A valine on one of the target's helices, surrounded by charged and polar neighbours, lies at the centre of this binding site. The target is large ribosomal subunit protein bL9 from Gammaproteobacteria, and the design is a 63-residue minibinder.

Target sequence: MKVILLESVVNLGELGDAVEVKPGYARNFLIPQRKAVRATAEAIAAVESRREELLKQEKARLDVAKVRAESAIKELTISRRVIDEEGRLFGSVAANDIVQAAEEHDTEILRSELMMPEGNIKNTGEYTIPVVVHPEVRFEIQVTVVPDSLVELPEESSTSESESTDSNESAGDETSTE

Starting binder: QPLLEERELRILVRVLRRRARRRRNLRKYRKIIENILEFIPDDDDEGRRFRRVLRRFLRRIRR

Co-folded model of the target and the binder:
């Protein structure tokens, strides 16, 4: 079945491409999700006449993804219990744990956007986790896993390091109404 | 069929609110907000709400 793509589809093509696909893939995924339409003569003409608008739409999605990447937290600290002095964790740090830690810092990430090819984190240390929010937009989060026990490695209380930045609200230059 | 997912718009608004709360310049987002407003539907309550919030930021930027 021949279809025209309404957005970039990985391993298939770009917006406006006419491609041949299996009928089930088109009927059950591409068309219902508005990722493609049948490649009729009318559909081809409509896509060509709307090409500029469709490209602007894709640009808007890319721009939002860039804002996400720019504004996202880049460093996280996660505390976990350890089983030995070498830093082996009682459990692990999974993608979902990183998602939750990021949410606490106003960074919303989908579990599927985290790239953890080696699986869960099982030791203390510093880890670089790629985050892919758009095919063309990615960033990295530095995840530091530290011991959670006072008896074994008492290195906590870092929450008091959030320097009193709230004292910086004195710069209200929008108050100059005369 | 929304062009942008609700999640993407929610994240954008959170970023804008945080920068405004910290009294940071929002001018670098002006064109992005203007472009995005063209593609938020106004046929449901959530789309209208996002449009209203984003227009408020544009007014602040353009002053």
């Amino acid at each position: 079945m021949k279809v025209i793509l309404l957005e970039s589809v990985v391993n298939l093509g770009e917006l406006g491409d006419a491609v041949e696909v299996k009928p089930g893939y088109a009927r059950n995924f591409l068309i219902p999700q508005r990722k493609a339409v049948r490649a009729t003569a009318e559909a081809i003409a409509a896509v060509e006449s709307r090409r500029e608008e469709l490209l602007k739409q894709e640009k808007a999605r890319l721009d939002v993804a860039k804002v996400r990447a720019e504004s996202a937290i880049k460093e996280l600290t996660i505390s976990r219990r350890v089983i030995d002095e070498e830093g082996r964790l009682f459990g692990s740090v999974a993608a979902n744990d990183i998602v939750q830690a990021a949410e606490e810092h106003d960074t919303e990430i989908l579990r599927s956007e985290l790239m953890m090819p080696e699986g869960n984190i099982k030791n203390t240390g510093e880890y670089t986790i790629p985050v892919v929010v758009h095919p063309e937009v990615r960033f990295e989060i530095q995840v530091t896993v530290v011991p959670d026990s006072l008896v074994e490695l008492p290195e906590e209380s870092s929450t008091s390091e959030s320097e009193s930045t709230d004292s910086n609200e004195s710069a209200g230059d929008e108050t100059s109404t005369e | 069929q929304p062009l942008l997912e609700e999640r993407e718009l929610r994240i954008l608004v959170r970023v804008l609110r945080r920068r405004a709360r910290r009294r940071r310049n929002l001018r670098k987002y002006r064109k992005i907000i203007e472009n995005i407003l063209e593609f938020i539907p106004d046929d449901d309550d959530e789309g209208r709400r996002f449009r209203r919030v984003l227009r408020r930021f544009l007014r602040r930027i353009r002053r």

Every structure and every effect on binding here is a computed prediction, not a measurement.

That valine, target Val67, starts out against binder Leu12, Val15, Tyr29 and Ile32. Arginines on the binder's first helix reach the target's acidic Glu103, Asp106 and Glu108, while its second helix runs along the target from Glu70 to Glu53. Each variant is compared with the parent sequence, the best design so far. All changes are in the binder, and every residue mentioned from position 50 upward is the target's.

## Position 39

Q: Would p.Phe39Val be expected to strengthen the binder's grip on the target?

A: Yes, predicted binding is far stronger. Phe39, on the second helix, lies against target Glu53, Lys56, Gln57 and Ala60. Valine keeps Lys56 and Gln57 and adds a backbone hydrogen bond to Gln57. Binder Leu4 also gains a backbone hydrogen bond to Gln57, and Glu38 a salt bridge to Lys56. The smaller side chain may let the chains settle closer. This variant becomes the parent sequence.

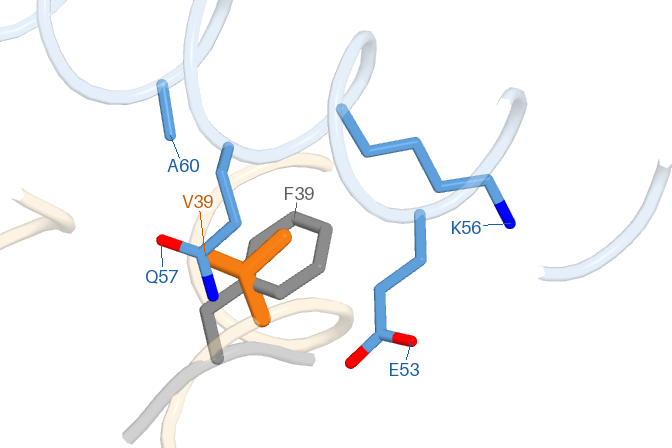
The p.Phe39Val change, with the old side chain gray, the new one orange, and target Glu53, Lys56, Gln57 and Ala60 blue. Dashes in these pictures mark polar contacts in a single prediction; a bond that most other predictions lack is treated as absent in the text.

## Positions 7 and 35

Q: Would the variant with p.Arg7Thr and p.Asn35Ser hurt the modelled grip?

A: Yes, it is predicted to weaken binding. Arg7, on the first helix, sits near the like-charged target Arg68, but pairs with Glu108 and rests against Leu110. Threonine makes no lasting contact. Position 35 only grazes the target either way, so losing the arginine is the likelier cause.

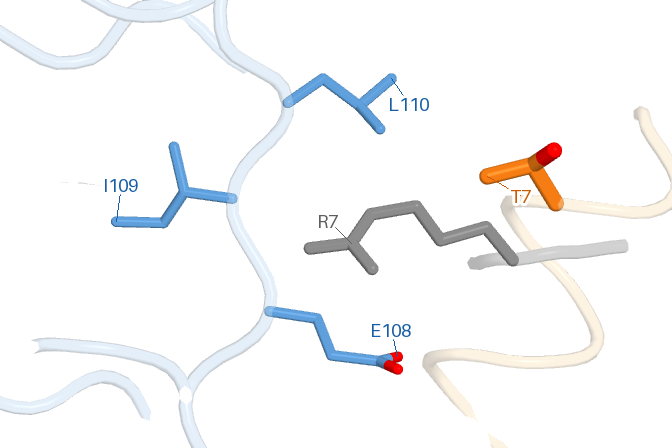
The p.Arg7Thr change beside target Glu108, Ile109 and Leu110.

## Position 40

Q: Could you say whether p.Ile40Val is a favourable change for predicted binding?

A: It is neutral in the prediction. Neither side chain at this loop position holds a contact with the target, so trimming a methyl group probably matters little.

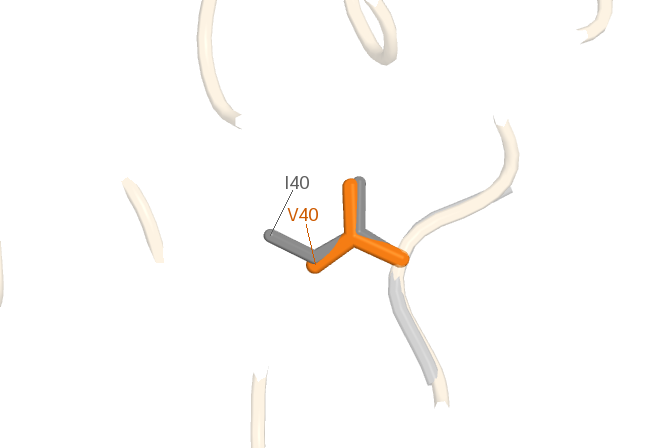
The p.Ile40Val change, with no target residue near enough to draw.

## Positions 2 and 36

Q: What happens to predicted affinity when p.Pro2Tyr and p.Ile36Phe are introduced?

A: Predicted affinity falls sharply. In the parent sequence, loop residue Pro2 brushes target Arg61, and Ile36 on the second helix sits against Val64. The variant cannot be placed reliably on the target, so its contacts are unknown. An aromatic ring might crowd Val64, but either change could be responsible.

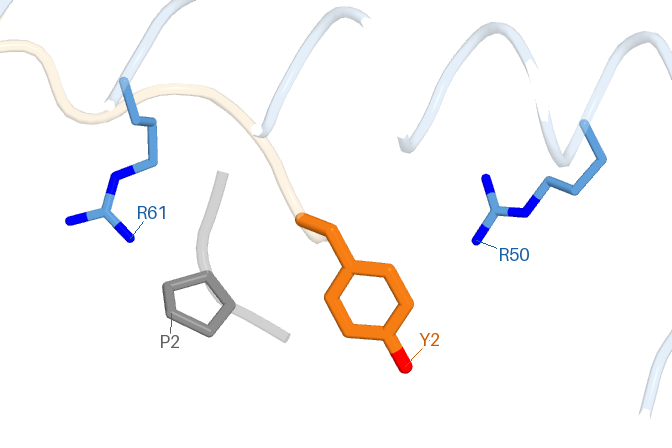
The p.Pro2Tyr change, overlaid on the parent's pose, with target Arg50 and Arg61.

## Positions 3 and 38

Q: Would p.Leu3Arg with p.Glu38Asp strengthen the computed grip?

A: No, predicted binding stays roughly where it was. Arginine takes over leucine's contact with target Gln57. The shorter Asp38 loses the salt bridge to target Lys56, while binder Ile32 gains contact with Val67. The bridge may be dispensable, or its loss may be offset.

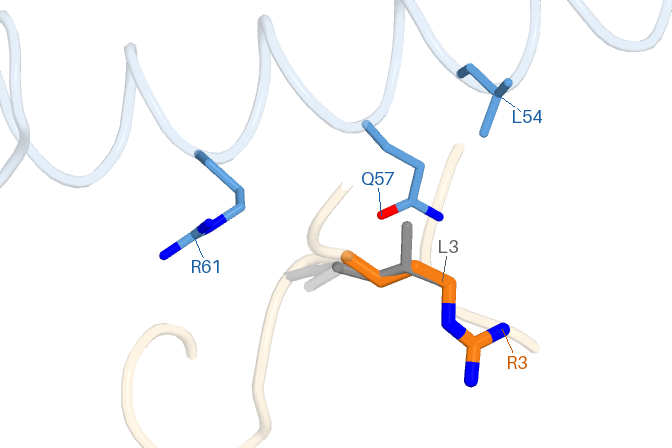
The p.Leu3Arg change near target Leu54, Gln57 and Arg61.

## Position 1

Q: Would the p.Gln1Pro variant hurt the predicted grip?

A: No, binding is expected to hold steady. Proline settles against target Leu54, which glutamine only skims, and binder Pro2 meets Arg61. These extra contacts at the tip of the chain seem to add little.

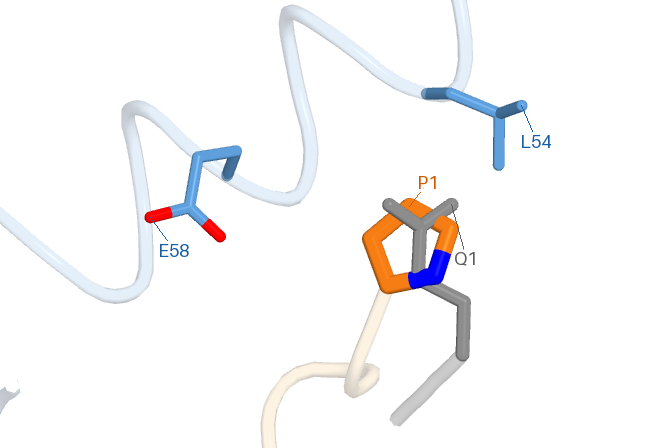
The p.Gln1Pro change with target Leu54 and Glu58.

## Position 35

Q: Is p.Asn35Met predicted to be a favourable change for binding?

A: No, it is computed to be strongly unfavourable. Asn35, on the second helix, only grazes target Lys59 and Asp63. Methionine lies against both and against Ala60, and binder Ile32 gains Val64. The added contacts do not explain the loss, though a nonpolar side chain may suit these charged neighbours poorly.

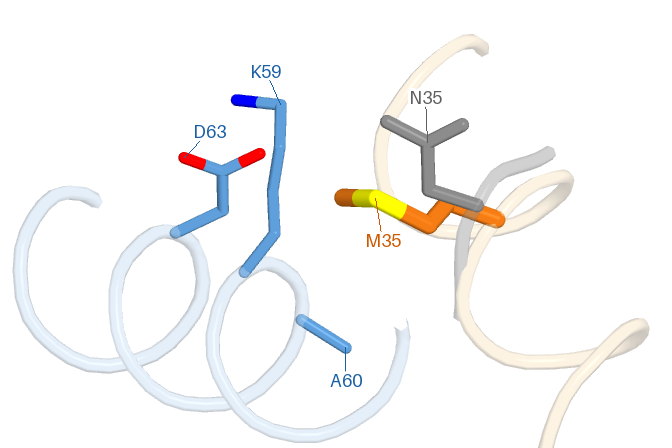
The p.Asn35Met change facing target Lys59, Ala60 and Asp63.

## Positions 14 and 22

Q: What happens to computed affinity with p.Arg14Leu and p.Arg22Lys?

A: Computed affinity falls. Arg14, on the first helix, forms salt bridges with target Glu103, Asp106 and Glu108. Uncharged leucine loses them all, and binder Arg7 loses its bridge to Glu108 too. Position 22 has no stable contact either way, which points to Arg14 as the probable cause.

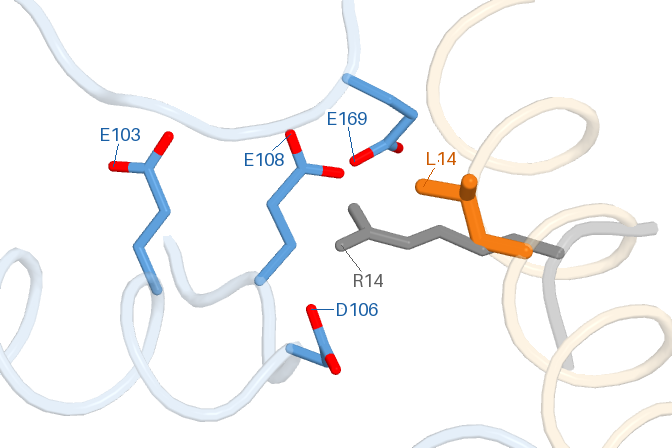
The p.Arg14Leu change with target Glu103, Asp106, Glu108 and Glu169.

## Position 29

Q: Would p.Tyr29Leu strengthen the modelled grip?

A: No, the modelled grip is far weaker. Tyr29, on the second helix, leans on target Val67, which leucine scarcely reaches. Binder Arg19 gains a salt bridge to Glu70 and a hydrogen bond to Ser71, but these apparently cannot replace the ring's packing.

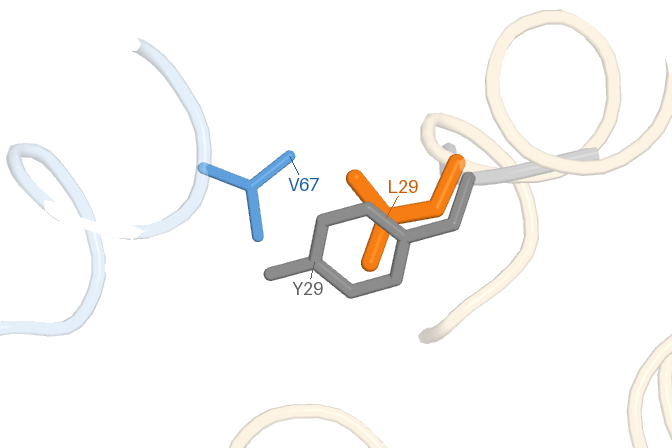
The p.Tyr29Leu change beside target Val67.

## Positions 28 and 29

Q: Would combining p.Lys28Asn with p.Tyr29Leu hurt the predicted grip?

A: Yes, predicted binding weakens. Leu29 again nearly loses target Val67, Arg19 again finds Glu70 and Ser71, and Asn28 gives up lysine's salt bridge to Glu70. The contacts do not explain why the drop is smaller than with p.Tyr29Leu alone.

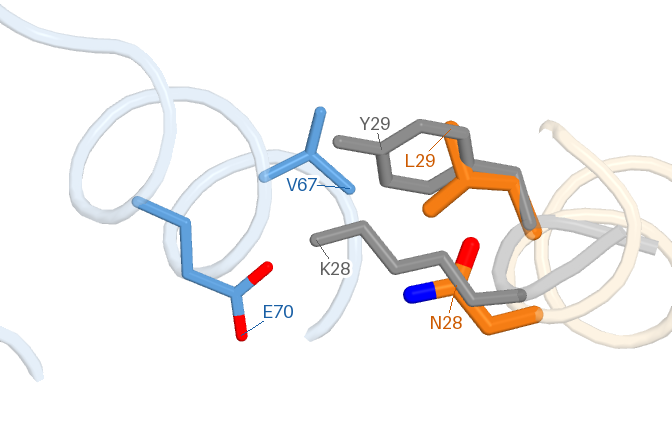
The p.Tyr29Leu and p.Lys28Asn changes with target Val67 and Glu70.

## Positions 15 and 28

Q: Could you say whether p.Val15Met with p.Lys28Leu favours modelled binding?

A: No, the prediction is very unfavourable. In the parent sequence, Val15 on the first helix meets target Val67 and Ser71, and Lys28 pairs with Glu70. No trustworthy arrangement of the variant complex emerges. Methionine may be too long, the lost charge may matter, or both.

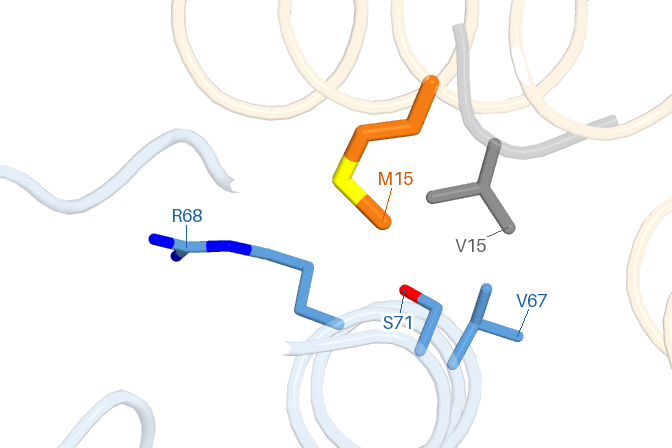
The p.Val15Met change with target Val67, Arg68 and Ser71.

## Positions 15 and 22

Q: What happens to predicted affinity when p.Val15Ile and p.Arg22Leu enter the binder?

A: Predicted affinity rises. Isoleucine keeps valine's contacts with target Val67 and Ser71 and extends to Arg68. Binder Arg7 loses both its closeness to that like charge and its bridge to Glu108. Position 22 has no lasting contact before or after, so a fuller fit at 15 is the likelier reason, though it is not tested alone. Both changes join the parent sequence.

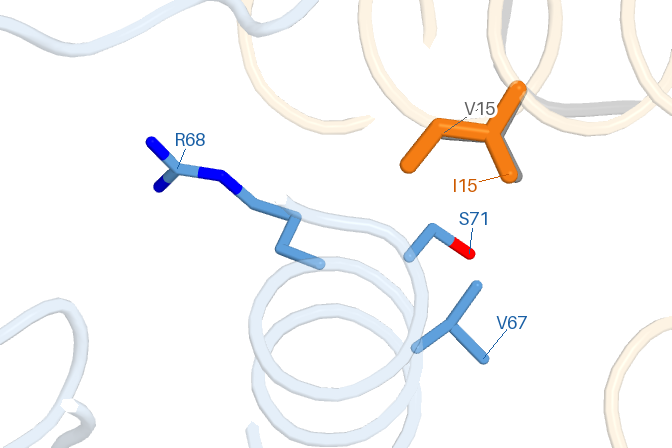
The p.Val15Ile change with target Val67, Arg68 and Ser71.

## Positions 3 and 12

Q: Would p.Leu3Arg with p.Leu12Phe tighten the computed grip?

A: No, predicted binding is about the same. On the first helix, Phe12 covers target Val64 and Val67 just as leucine does. Arg3 only skims Gln57 and Arg61, while binder Leu4 gains Val64. Position 12 seems to accept either hydrophobic side chain.

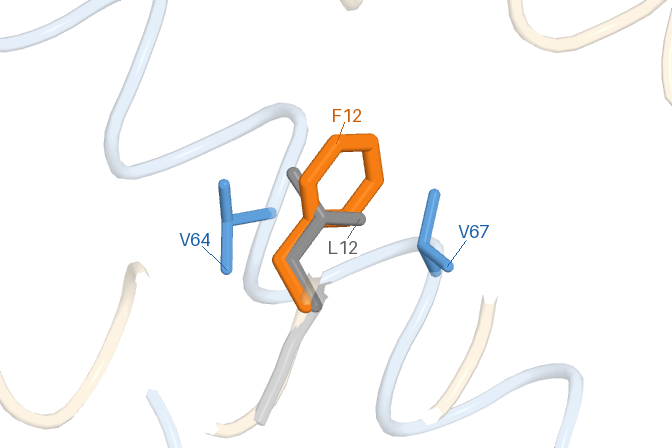
The p.Leu12Phe change facing target Val64 and Val67.

## Positions 12 and 36

Q: Would the variant with p.Leu12Phe and p.Ile36Val loosen the modelled grip?

A: No, binding is expected to hold steady. Phe12 again keeps target Val64 and Val67, but the shorter Val36 nearly loses Val64. New contacts may compensate: binder Leu4 meets Val64, Val39 meets Ala60, and Asn35 hydrogen-bonds to Asp63.

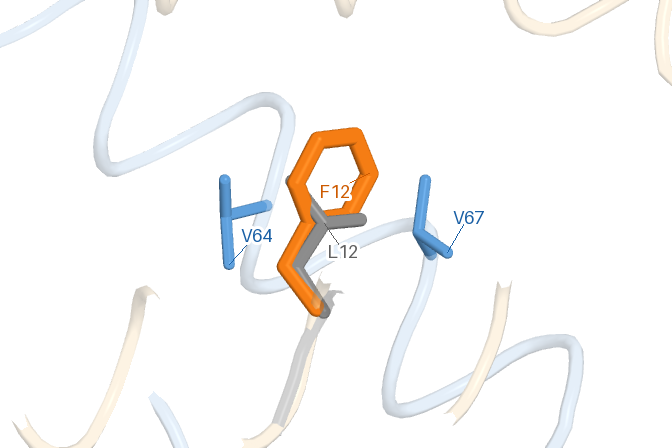
The p.Leu12Phe change in this variant, with target Val64 and Val67.

## Positions 8 and 17

Q: Are p.Glu8Arg and p.Arg17Lys together favourable for predicted binding?

A: No, they are predicted to be unfavourable. Glu8, on the first helix, forms a salt bridge with target Arg61, whereas arginine puts a positive charge near Arg68. The backbone hydrogen bonds to Gln57 disappear, as does the bridge from binder Arg14 to Asp106. Position 17 holds no contact either way, so the charge reversal is the probable cause.

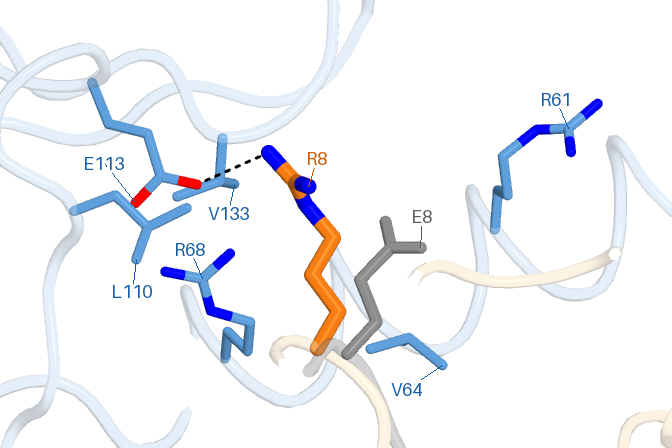
The p.Glu8Arg change among target residues including Arg61, Val64, Arg68 and Leu110.

## Positions 10 and 15

Q: What happens to modelled affinity with p.Arg10Glu and p.Ile15Val?

A: Modelled affinity falls. Glutamate at 10 loses arginine's salt bridge to target Glu108, and valine at 15 keeps Val67 and Ser71 but gives up Arg68. Either loss from the first helix could contribute.

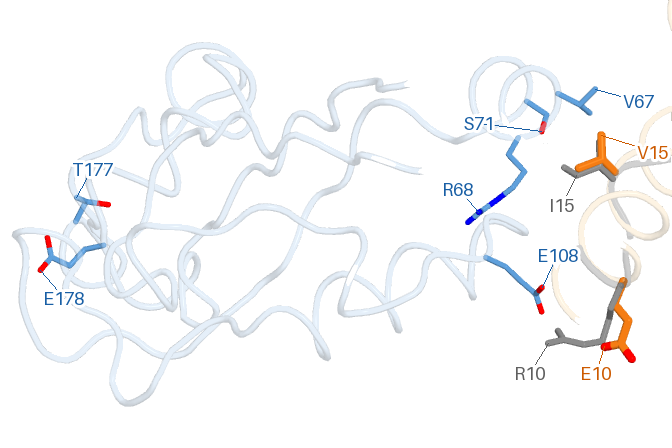
The p.Ile15Val and p.Arg10Glu changes with target residues including Val67, Arg68, Ser71 and Glu108.

## Positions 3 and 31

Q: Would p.Leu3Arg with p.Lys31Gly strengthen the predicted grip?

A: No, predicted binding stays roughly level. Arg3 keeps leucine's contact with target Gln57 but approaches the like-charged Arg50, and binder Leu4 gains Val64. Position 31, on the second helix, has no stable contact as either residue.

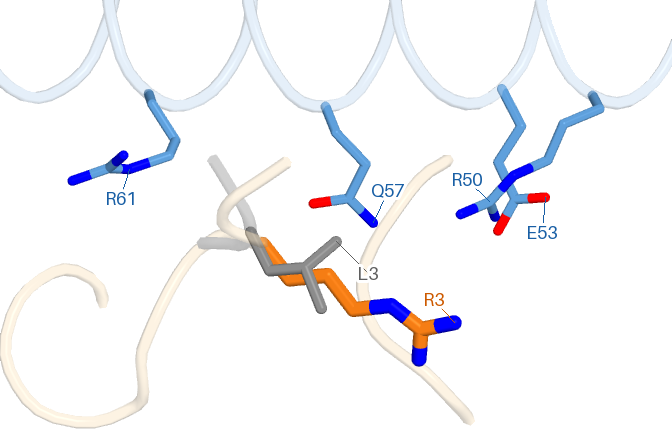
The p.Leu3Arg change near target Arg50, Glu53, Gln57 and Arg61.

## What this target wants

The best design carries p.Val15Ile, p.Arg22Leu and p.Phe39Val. Its interface is confidently modelled, and it is predicted to bind far better than the starting binder.

Final binder: QPLLEERELRILVRILRRRARLRRNLRKYRKIIENILEVIPDDDDEGRRFRRVLRRFLRRIRR

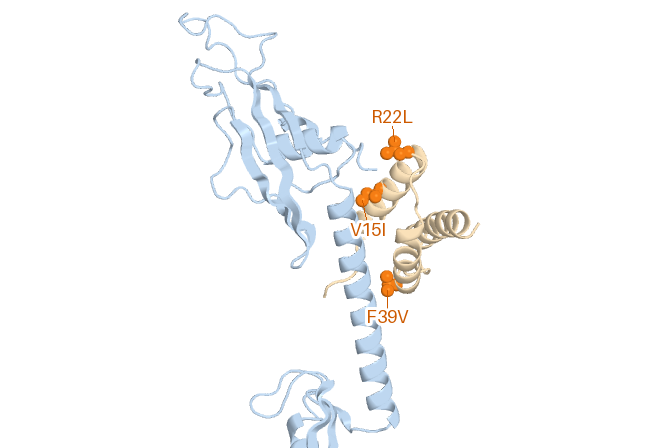
The whole final complex, with the target pale blue, the binder pale orange and the side chains that differ from the start as orange spheres.

The predictions favour a hydrophobic centre over target Val64 and Val67, with isoleucine at binder position 15, tyrosine at 29, leucine or phenylalanine at 12, and isoleucine or valine at 36. At 39 they strongly prefer valine to phenylalanine, apparently because it permits backbone hydrogen bonds to target Gln57.

Around that centre they favour complementary charges, with binder Arg7, Arg10 and Arg14 toward the acidic patch around target Glu108, and Glu8 opposite Arg61. Lys28 pairs with target Glu70, though its own worth is not isolated. Positions 1, 3, 31, 38 and 40 tolerate the changes tried.

The predictions argue most clearly against methionine at 35 and leucine at 29. Paired changes also caution against removing or reversing the first helix's interface charges, and against methionine at 15 or phenylalanine at 36.